A leucine on an exposed helix marks the middle of the binding site on the target, a DUF7793 domain-containing protein from Flavobacteriaceae. Other nonpolar residues and serines surround it, with a lysine and an arginine toward the edges.

Target sequence: MFFKGSIMENIITYEHATLWTDTNGILFCKINNLDAHNKLDFKSAQLYLEAIIKLTNGVPMPFLIDLRDTKGTFSIAAAQLLSKKFNTLPLVVSTAYVVNSLSINLLIQSYKRIYDTKIPFEIFKDMTSAKNYCLKYMN

The starting design is a three-helix minibinder of 76 residues: DDDDDDDSRAEDLEDEALEILQALLEYAEENGADPEEVAELVEALFAILEMVKDFPPSKRRIFVEDLEDFIRELRQ

Co-folded model of the target and the binder:
């Protein structure tokens, strides 16, 4: 019997993403899509934003996004929604991306250049470095 | 009135996109990327091109040059 989901802990789980917070106050998202042709669409982006709002509960947090071992892309509509909301709502204070593929690295570099989200960010190859970055932005 | 960039810059973007694709494929070949990794790179490039296709030509050129610089740094 598994109860480590969204009911008993500060964790919310979707088909291709899990979002949670830790005791340090870092917001996490792990993306786990295995289909290279699949796109993060507008509807999924809305769900993830709702999860972020619930999990942060009025306390802007550093955000760590684990994109290791995931595939796929994102739609223009999803990218526009995410950038607009992060620029207009005080949801997160920084973003750290953990990446182990060139394709995902290119997508993130391009996203940040194209949509100019004003939020400090950095891309890392490992969780430890990404967490250290997040700790610099703790409340 | 201003002499803005003309339609020949759409052809320039296509040529620049092909150069980026070539650089990516050379990187992938030099690093032993398997066919699935190459397919992922191509999908990423197509998604990126879709995001920038409506940029003014000068802005798009700057973006393409930044992306080429990023790729060159990986080869070091």
């Amino acid at each position: 019997m598994f109860f480590k989901g969204s009911i008993m802990e500060n964790i919310i789980t979707y088909e291709h993403a899990t979002l949670w917070t830790d005791t340090n106050g870092i917001l996490f998202c792990k993306i786990n899509n295995l289909d290279a042709h699949n796109k993060l669409d507008f509807k999924s982006a809305q769900l993830y934003l709702e999860a972020i709002i619930k999990l942060t509960n009025g306390v802007p947090m550093p955000f760590l996004i684990d994109l290791r071992d995931t595939k796929g892309t994102f739609s223009i509509a999803a990218a526009q929604l995410l950038s607009k909301k992060f620029n207009t709502l005080p949801l997160v204070v920084s973003t750290a991306y953990v990446v182990n593929s060139l394709s995902i690295n290119l997508l993130i570099q391009s996203y940040k250049r194209i949509y100019d989200t004003k939020i400090p960010f950095e891309i890392f190859k490992d969780m430890t470095s990404a967490k250290n970055y997040c700790l610099k932005y703790m409340n | 009135d201003d002499d803005d960039d003309d339609d020949s810059r759409a052809e320039d973007l296509e040529d620049e996109a092909l150069e980026i694709l070539q650089a990516l494929l050379e990187y992938a070949e030099e690093n032993g990327a398997d066919p699935e990794e190459v397919a992922e790179l191509v999908e990423a490039l197509f998604a990126i091109l879709e995001m920038v296709k409506d940029f003014p030509p000068s802005k798009r050129r700057i973006f393409v040059e930044d992306l080429e610089d990023f790729i060159r740094e990986l080869r070091q």

All structures and binding effects here come from calculation, not experiment. Each variant is made from, and compared with, the incumbent, the best design so far. Residues belong to the binder unless identified as the target's.

The first variant combines E36G and F63K. E36 forms a salt bridge with target K71, and F63 rests on target S110, R113 and I114. Predicted binding is greatly reduced. G36 loses the bridge, while K63 keeps only target I114, adding a hydrogen bond to its backbone. That bond probably cannot repay the lost charge pair and aromatic packing.

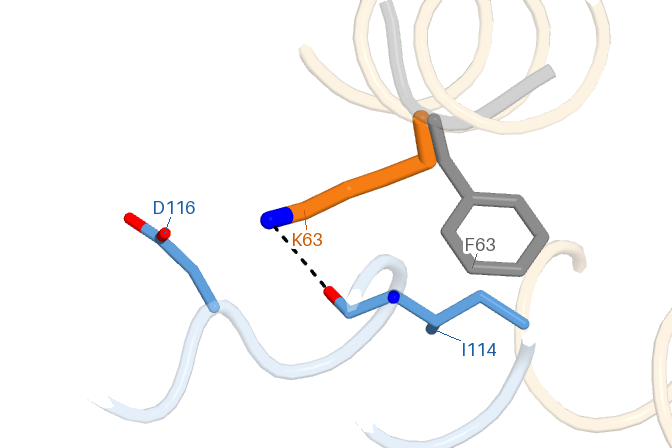
F63K near target I114 and D116, with the old binder overlaid on the new pose (old side chain gray, new orange, target residues blue). Only one of the repeated predictions is pictured each time, with dashes for its possible hydrogen bonds; some don't hold up in repeat predictions, and the text doesn't count them.

A47L and E50K alter helix 2, where A47 touches target T73 and E50 grazes target I76. Predicted binding is essentially unchanged, and the incumbent stays. L47 also reaches target F74 and K50 remains peripheral, suggesting room for a larger residue at 47.

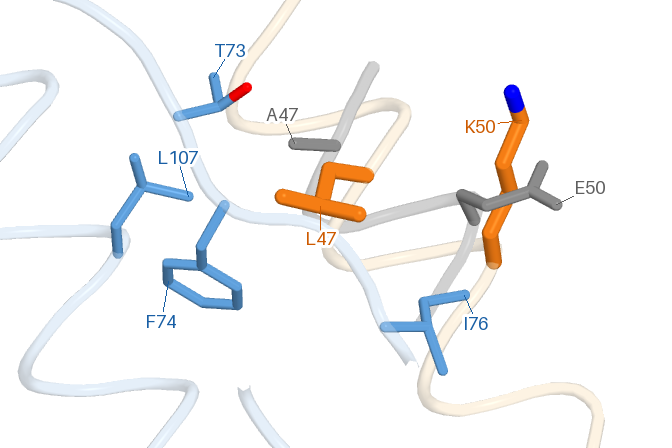
A47L and E50K with target T73, F74, I76 and L107.

I48Y and F63N replace an isoleucine lying on target L106 and S110 and the ring covering target S110, R113 and I114. The calculation strongly disfavors the pair and yields no reliable pose. Tyrosine may crowd the center, while asparagine offers little nonpolar surface.

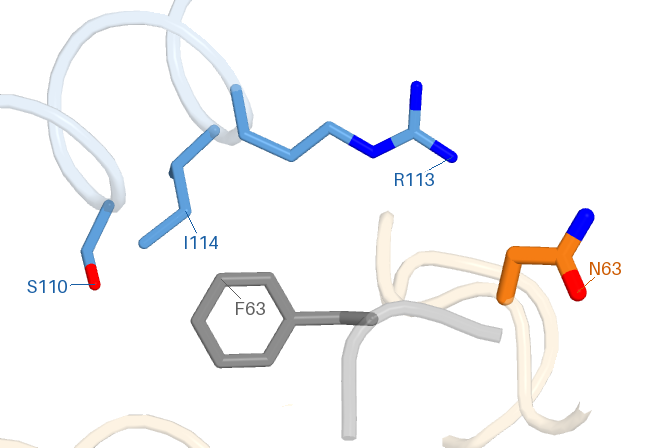
F63N on the incumbent's pose, with target S110, R113 and I114.

F63K returns with F70Y, changing both the ring beside target I114 and the one against target N105 and Q109. Predicted binding is again much reduced, and the binder cannot be placed with confidence. Losing F63 is the suspected cause, as every variant lacking it fares poorly.

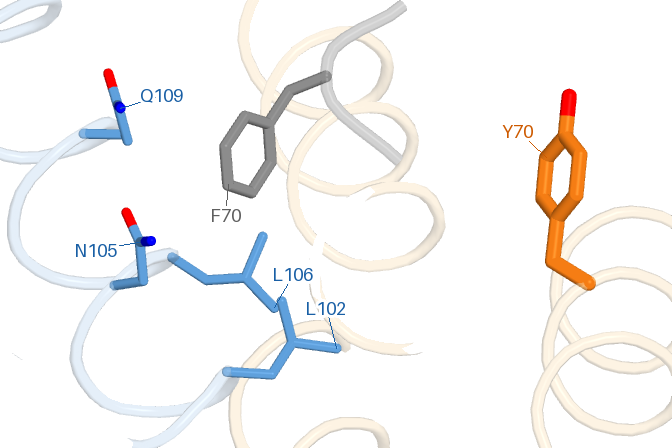
F70Y on the incumbent's pose, with target L102, N105, L106 and Q109.

D5E changes a loop residue with no lasting target contact, and Y27L replaces a helix 1 tyrosine on target L102. Predicted binding is improved, and both mutations carry forward. L27 still meets target L102. A compact aliphatic side chain may fit that leucine better, though its effect is not separated from that of D5E.

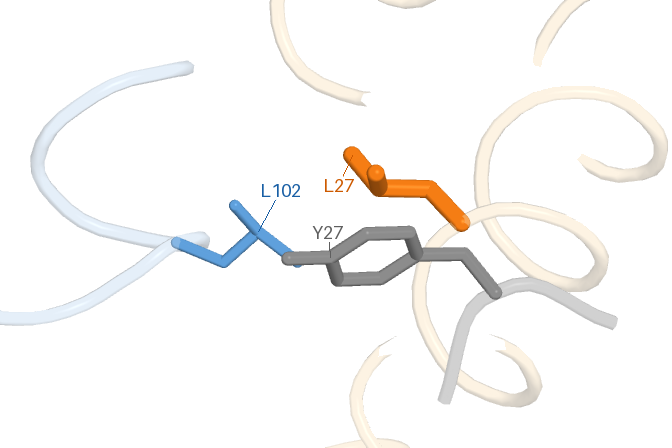
Y27L beside target L102.

In helix 2, A44I replaces an alanine against target S103 and L107, and I48K replaces the isoleucine on target L106 and S110. This variant is strongly disfavored by the calculation. No dependable pose emerges, plausibly because a charge and extra bulk enter a close-fitting, largely nonpolar patch.

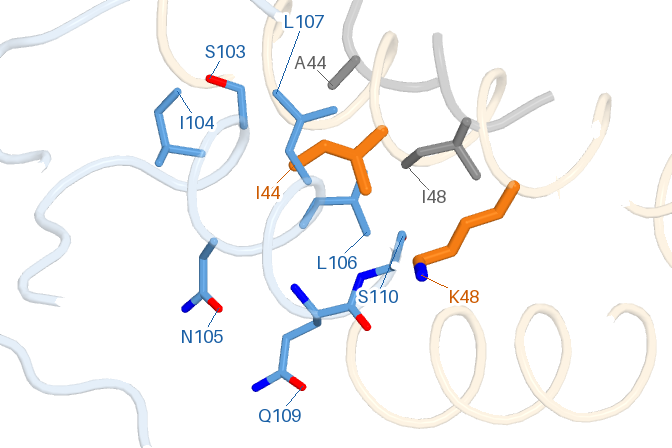
A44I and I48K on the incumbent's pose, with target S103, L106, L107 and S110.

F70R and L74G alter helix 3, where F70 now lies on target Q109 and R113 and L74 only brushes target N105. Predicted binding is about the same, so neither is kept. R70 sits near the like charge of target R113, G74 makes no steady contact, and F63 and L67 lose some packing. A new salt bridge from D66 to target R113 may compensate.

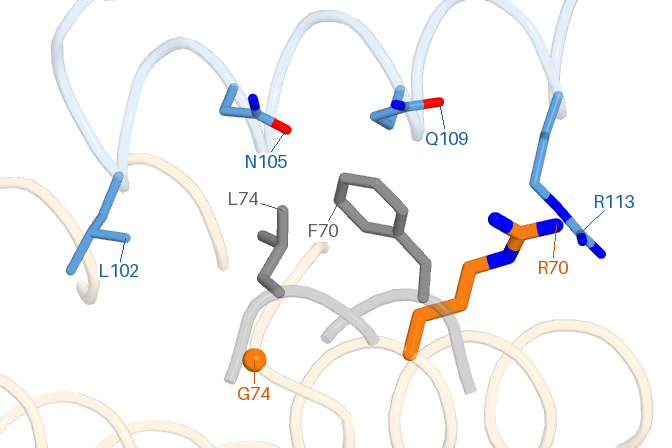
F70R and L74G with target L102, N105, Q109 and R113.

A44W enlarges the alanine facing target S103 and L107, while M51L replaces a methionine touching target F74, I114 and Y115. Predicted binding is sharply reduced. The pose shifts: W44 reaches a patch including target F74 and Y111, L51 touches only target I76, and E37 replaces E36 and E40 in pairing with target K71. The large ring probably displaces helix 2 despite its own extensive contacts.

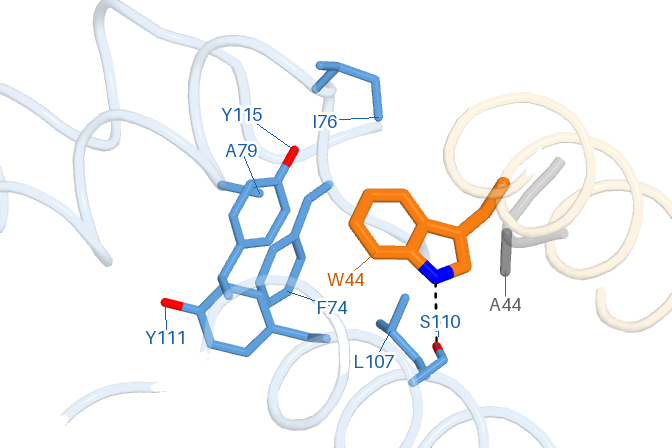
A44W with target F74, I76, L107 and Y111, the old binder overlaid on the new pose.

L67I and F70Y modify helix 3, where L67 contacts target L106 and F70 contacts target Q109 and R113. The calculation favors this variant, which becomes the incumbent. I67 extends to target S110 and R113, and Y70 hydrogen-bonds to target N105 and Q109. Tyrosine's hydroxyl appears to suit these amides while its ring preserves packing, although either mutation could supply the gain.

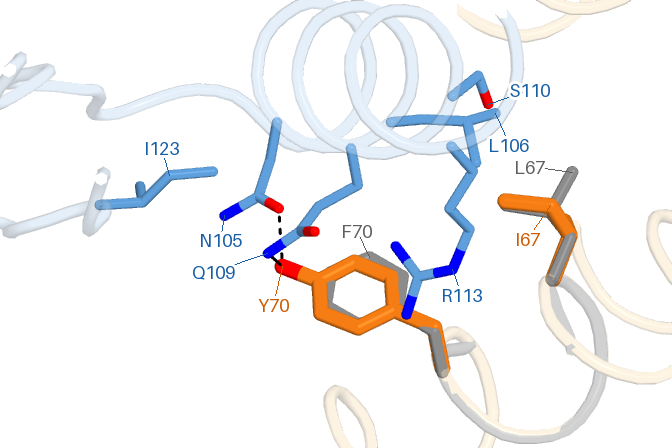
L67I and F70Y with target N105, L106, Q109, S110 and R113.

L27F enlarges the leucine on target L102, and L74A trims the one skimming target N105. A large reduction in predicted binding follows. F27 retains target L102 and A74 scarcely reaches it, but N31 loses it, and L24 and I67 lose target L106. An aromatic ring at 27 may hold its neighbors away from the surface.

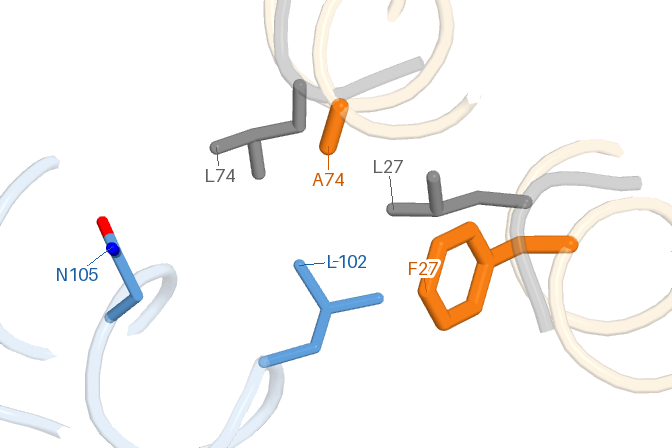
L27F and L74A with target L102 and N105.

L41H and M51F change the leucine against target L102 and S103 and the methionine among target F74, I114 and Y115. The pair is heavily disfavored by the calculation, with no trustworthy pose. Histidine's polarity or phenylalanine's rigidity may be a poor match for these sites.

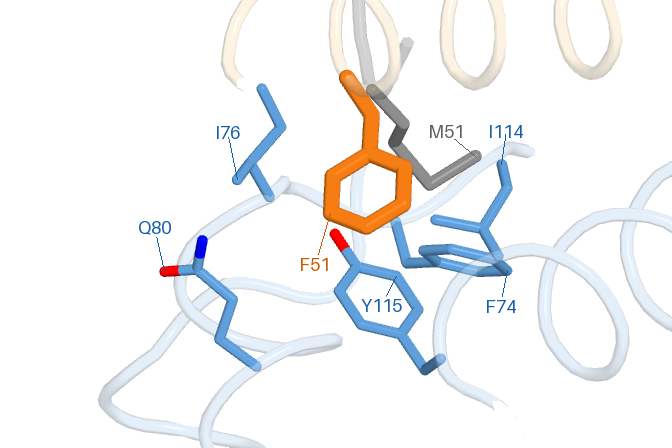
M51F on the incumbent's pose, with target F74, I76, I114 and Y115.

E40Q neutralizes a salt-bridge partner of target K71, and F55A removes a loop residue's ring from target I114. Predicted binding is greatly reduced. Q40 hydrogen-bonds to target S103 and the target G72 backbone, and A55 still touches target I114, but L27, N31 and L41 all leave target L102. The new bonds apparently do not replace the lost charge pair and packing.

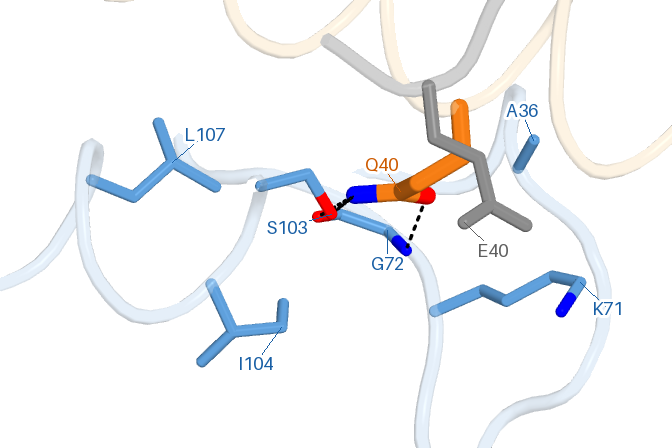
E40Q with target K71, G72 and S103.

L24R and F55T put polar side chains in place of those resting on target L106 and I114, respectively. The calculation strongly disfavors them and leaves the pose uncertain. Both target residues probably need nonpolar cover, since neither side chain can satisfy a charge or a hydroxyl.

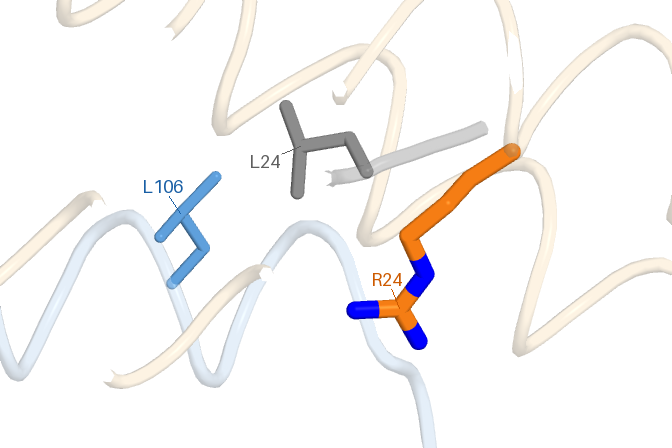
L24R on the incumbent's pose, beside target L106.

L27I reshapes the leucine on target L102, while E40K reverses the charge paired with target K71. Predicted binding is reduced. I27 keeps target L102, though N31 loses it, and K40 merely grazes target S103. The missing salt bridge is a likely contributor.

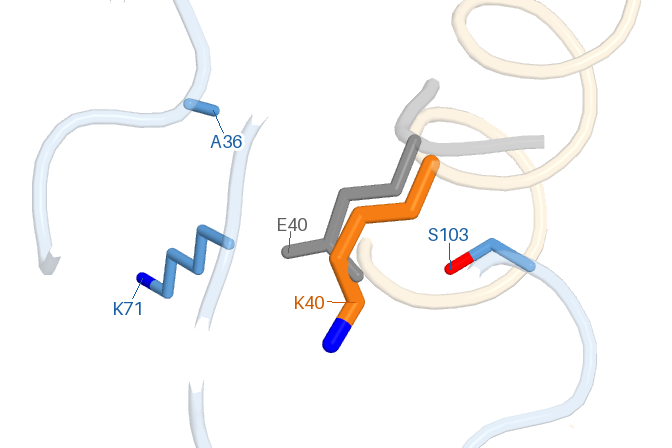
E40K with target A36, K71 and S103.

L41E and Y70K replace the leucine on target L102 and S103 and the tyrosine hydrogen-bonded to target N105 and Q109. The variant is disfavored by the calculation. In a different pose, E41 bonds to the backbone of target L102 and S103, and K70 lies on target L102. Burying a charge and losing the tyrosine's bonds may both be costly.

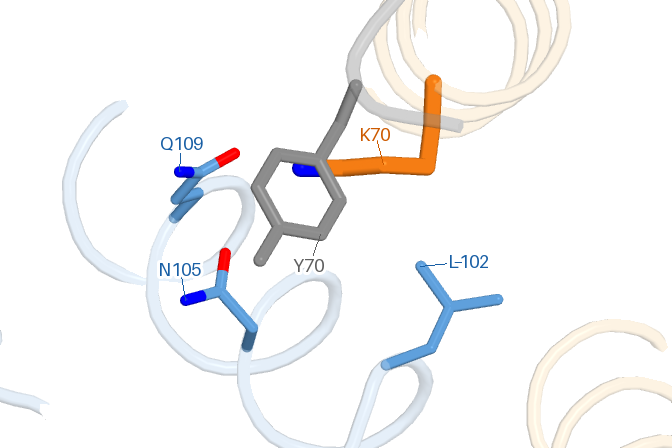
Y70K with target L102, N105 and Q109, the old binder overlaid on the new pose.

E36P replaces a glutamate paired with target K71, and M51Q replaces the methionine on target F74, I114 and Y115. Predicted binding is severely reduced, without a credible pose. Proline removes the charge and restricts the backbone, while glutamine is probably too polar for this cluster.

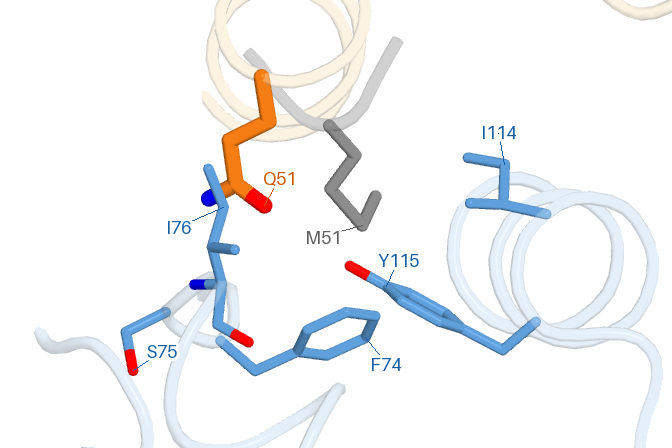
M51Q on the incumbent's pose, with target F74, I76, I114 and Y115.

A47V and V52I modestly enlarge helix 2 residues touching target T73 and I114, respectively. Predicted binding is improved, and both join the incumbent. V47 adds target F74 and L107, I52 keeps target I114, and M51 gains target I76 and S110, although E40 and A44 lose some packing. Together the mutations seem to fill spare nonpolar space.

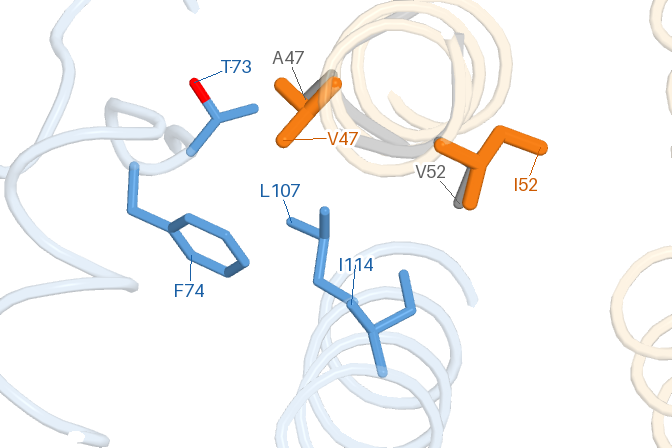
A47V and V52I with target T73, F74, L107 and I114.

D2N and D3E change the acidic N-terminal tail, where neither aspartate has a steady target contact. Predicted binding is effectively unchanged, and the incumbent stands. The new residues likewise stay unengaged, which probably explains the result.

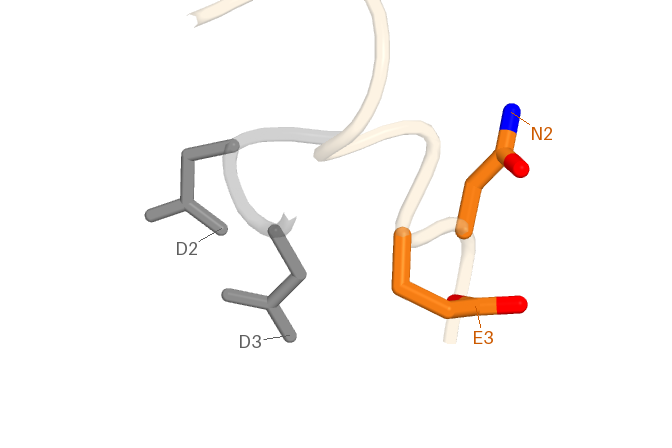
D2N and D3E, the old binder overlaid on the new pose, with no target residue near enough to draw.

A17S changes a helix 1 alanine with no lasting target contact, and I48T shortens the isoleucine on target L106 and S110. The calculation strongly disfavors the combination. T48 hydrogen-bonds to target S110 but loses target L106, as does I71, and D66 loses its salt bridge to target R113. Thinner central packing is a likely cause, though S17 could also affect the binder's fold.

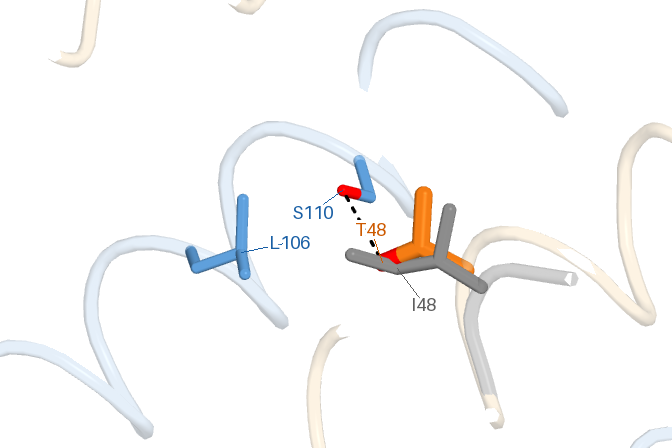
I48T with target L106 and S110.

The best design carries D5E, Y27L, A47V, V52I, L67I and F70Y. Its predicted binding is greatly improved over the start, and its interface is modelled with confidence.

Final sequence: DDDDEDDSRAEDLEDEALEILQALLELAEENGADPEEVAELVEALFVILEMIKDFPPSKRRIFVEDIEDYIRELRQ

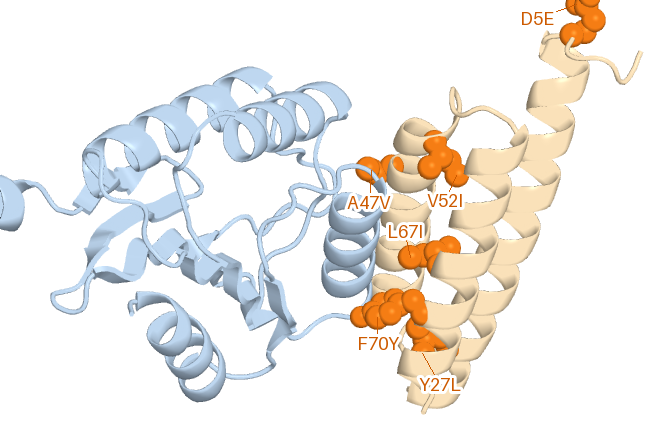
The final complex, with the target pale blue, the binder pale orange and side chains that differ from the start as orange spheres.

The predictions favor a close-fitting nonpolar face against this target, although paired mutations make each positional preference an inference. L24, I48, I67 and I71 cover target L106, and leucines at 27 and 41 meet target L102. A small A44 and a medium-sized V47 fit against target L107. Flexible M51 reaches between target F74 and I114, with I52 and the rings of F55 and F63 also covering the latter.

At the rim, the favored design places acids at 36 and 40 for target K71, an acid at 66 for target R113, and tyrosine at 70 for target N105 and Q109, though 70 tolerates some change. The tail appears to matter little. The predictions argue against polar residues at 24, 41, 48, 51 and 63, added bulk at 44, aromatic rings at 27, 48 and 51, a small residue at 55, and giving up the charge pairs with target K71.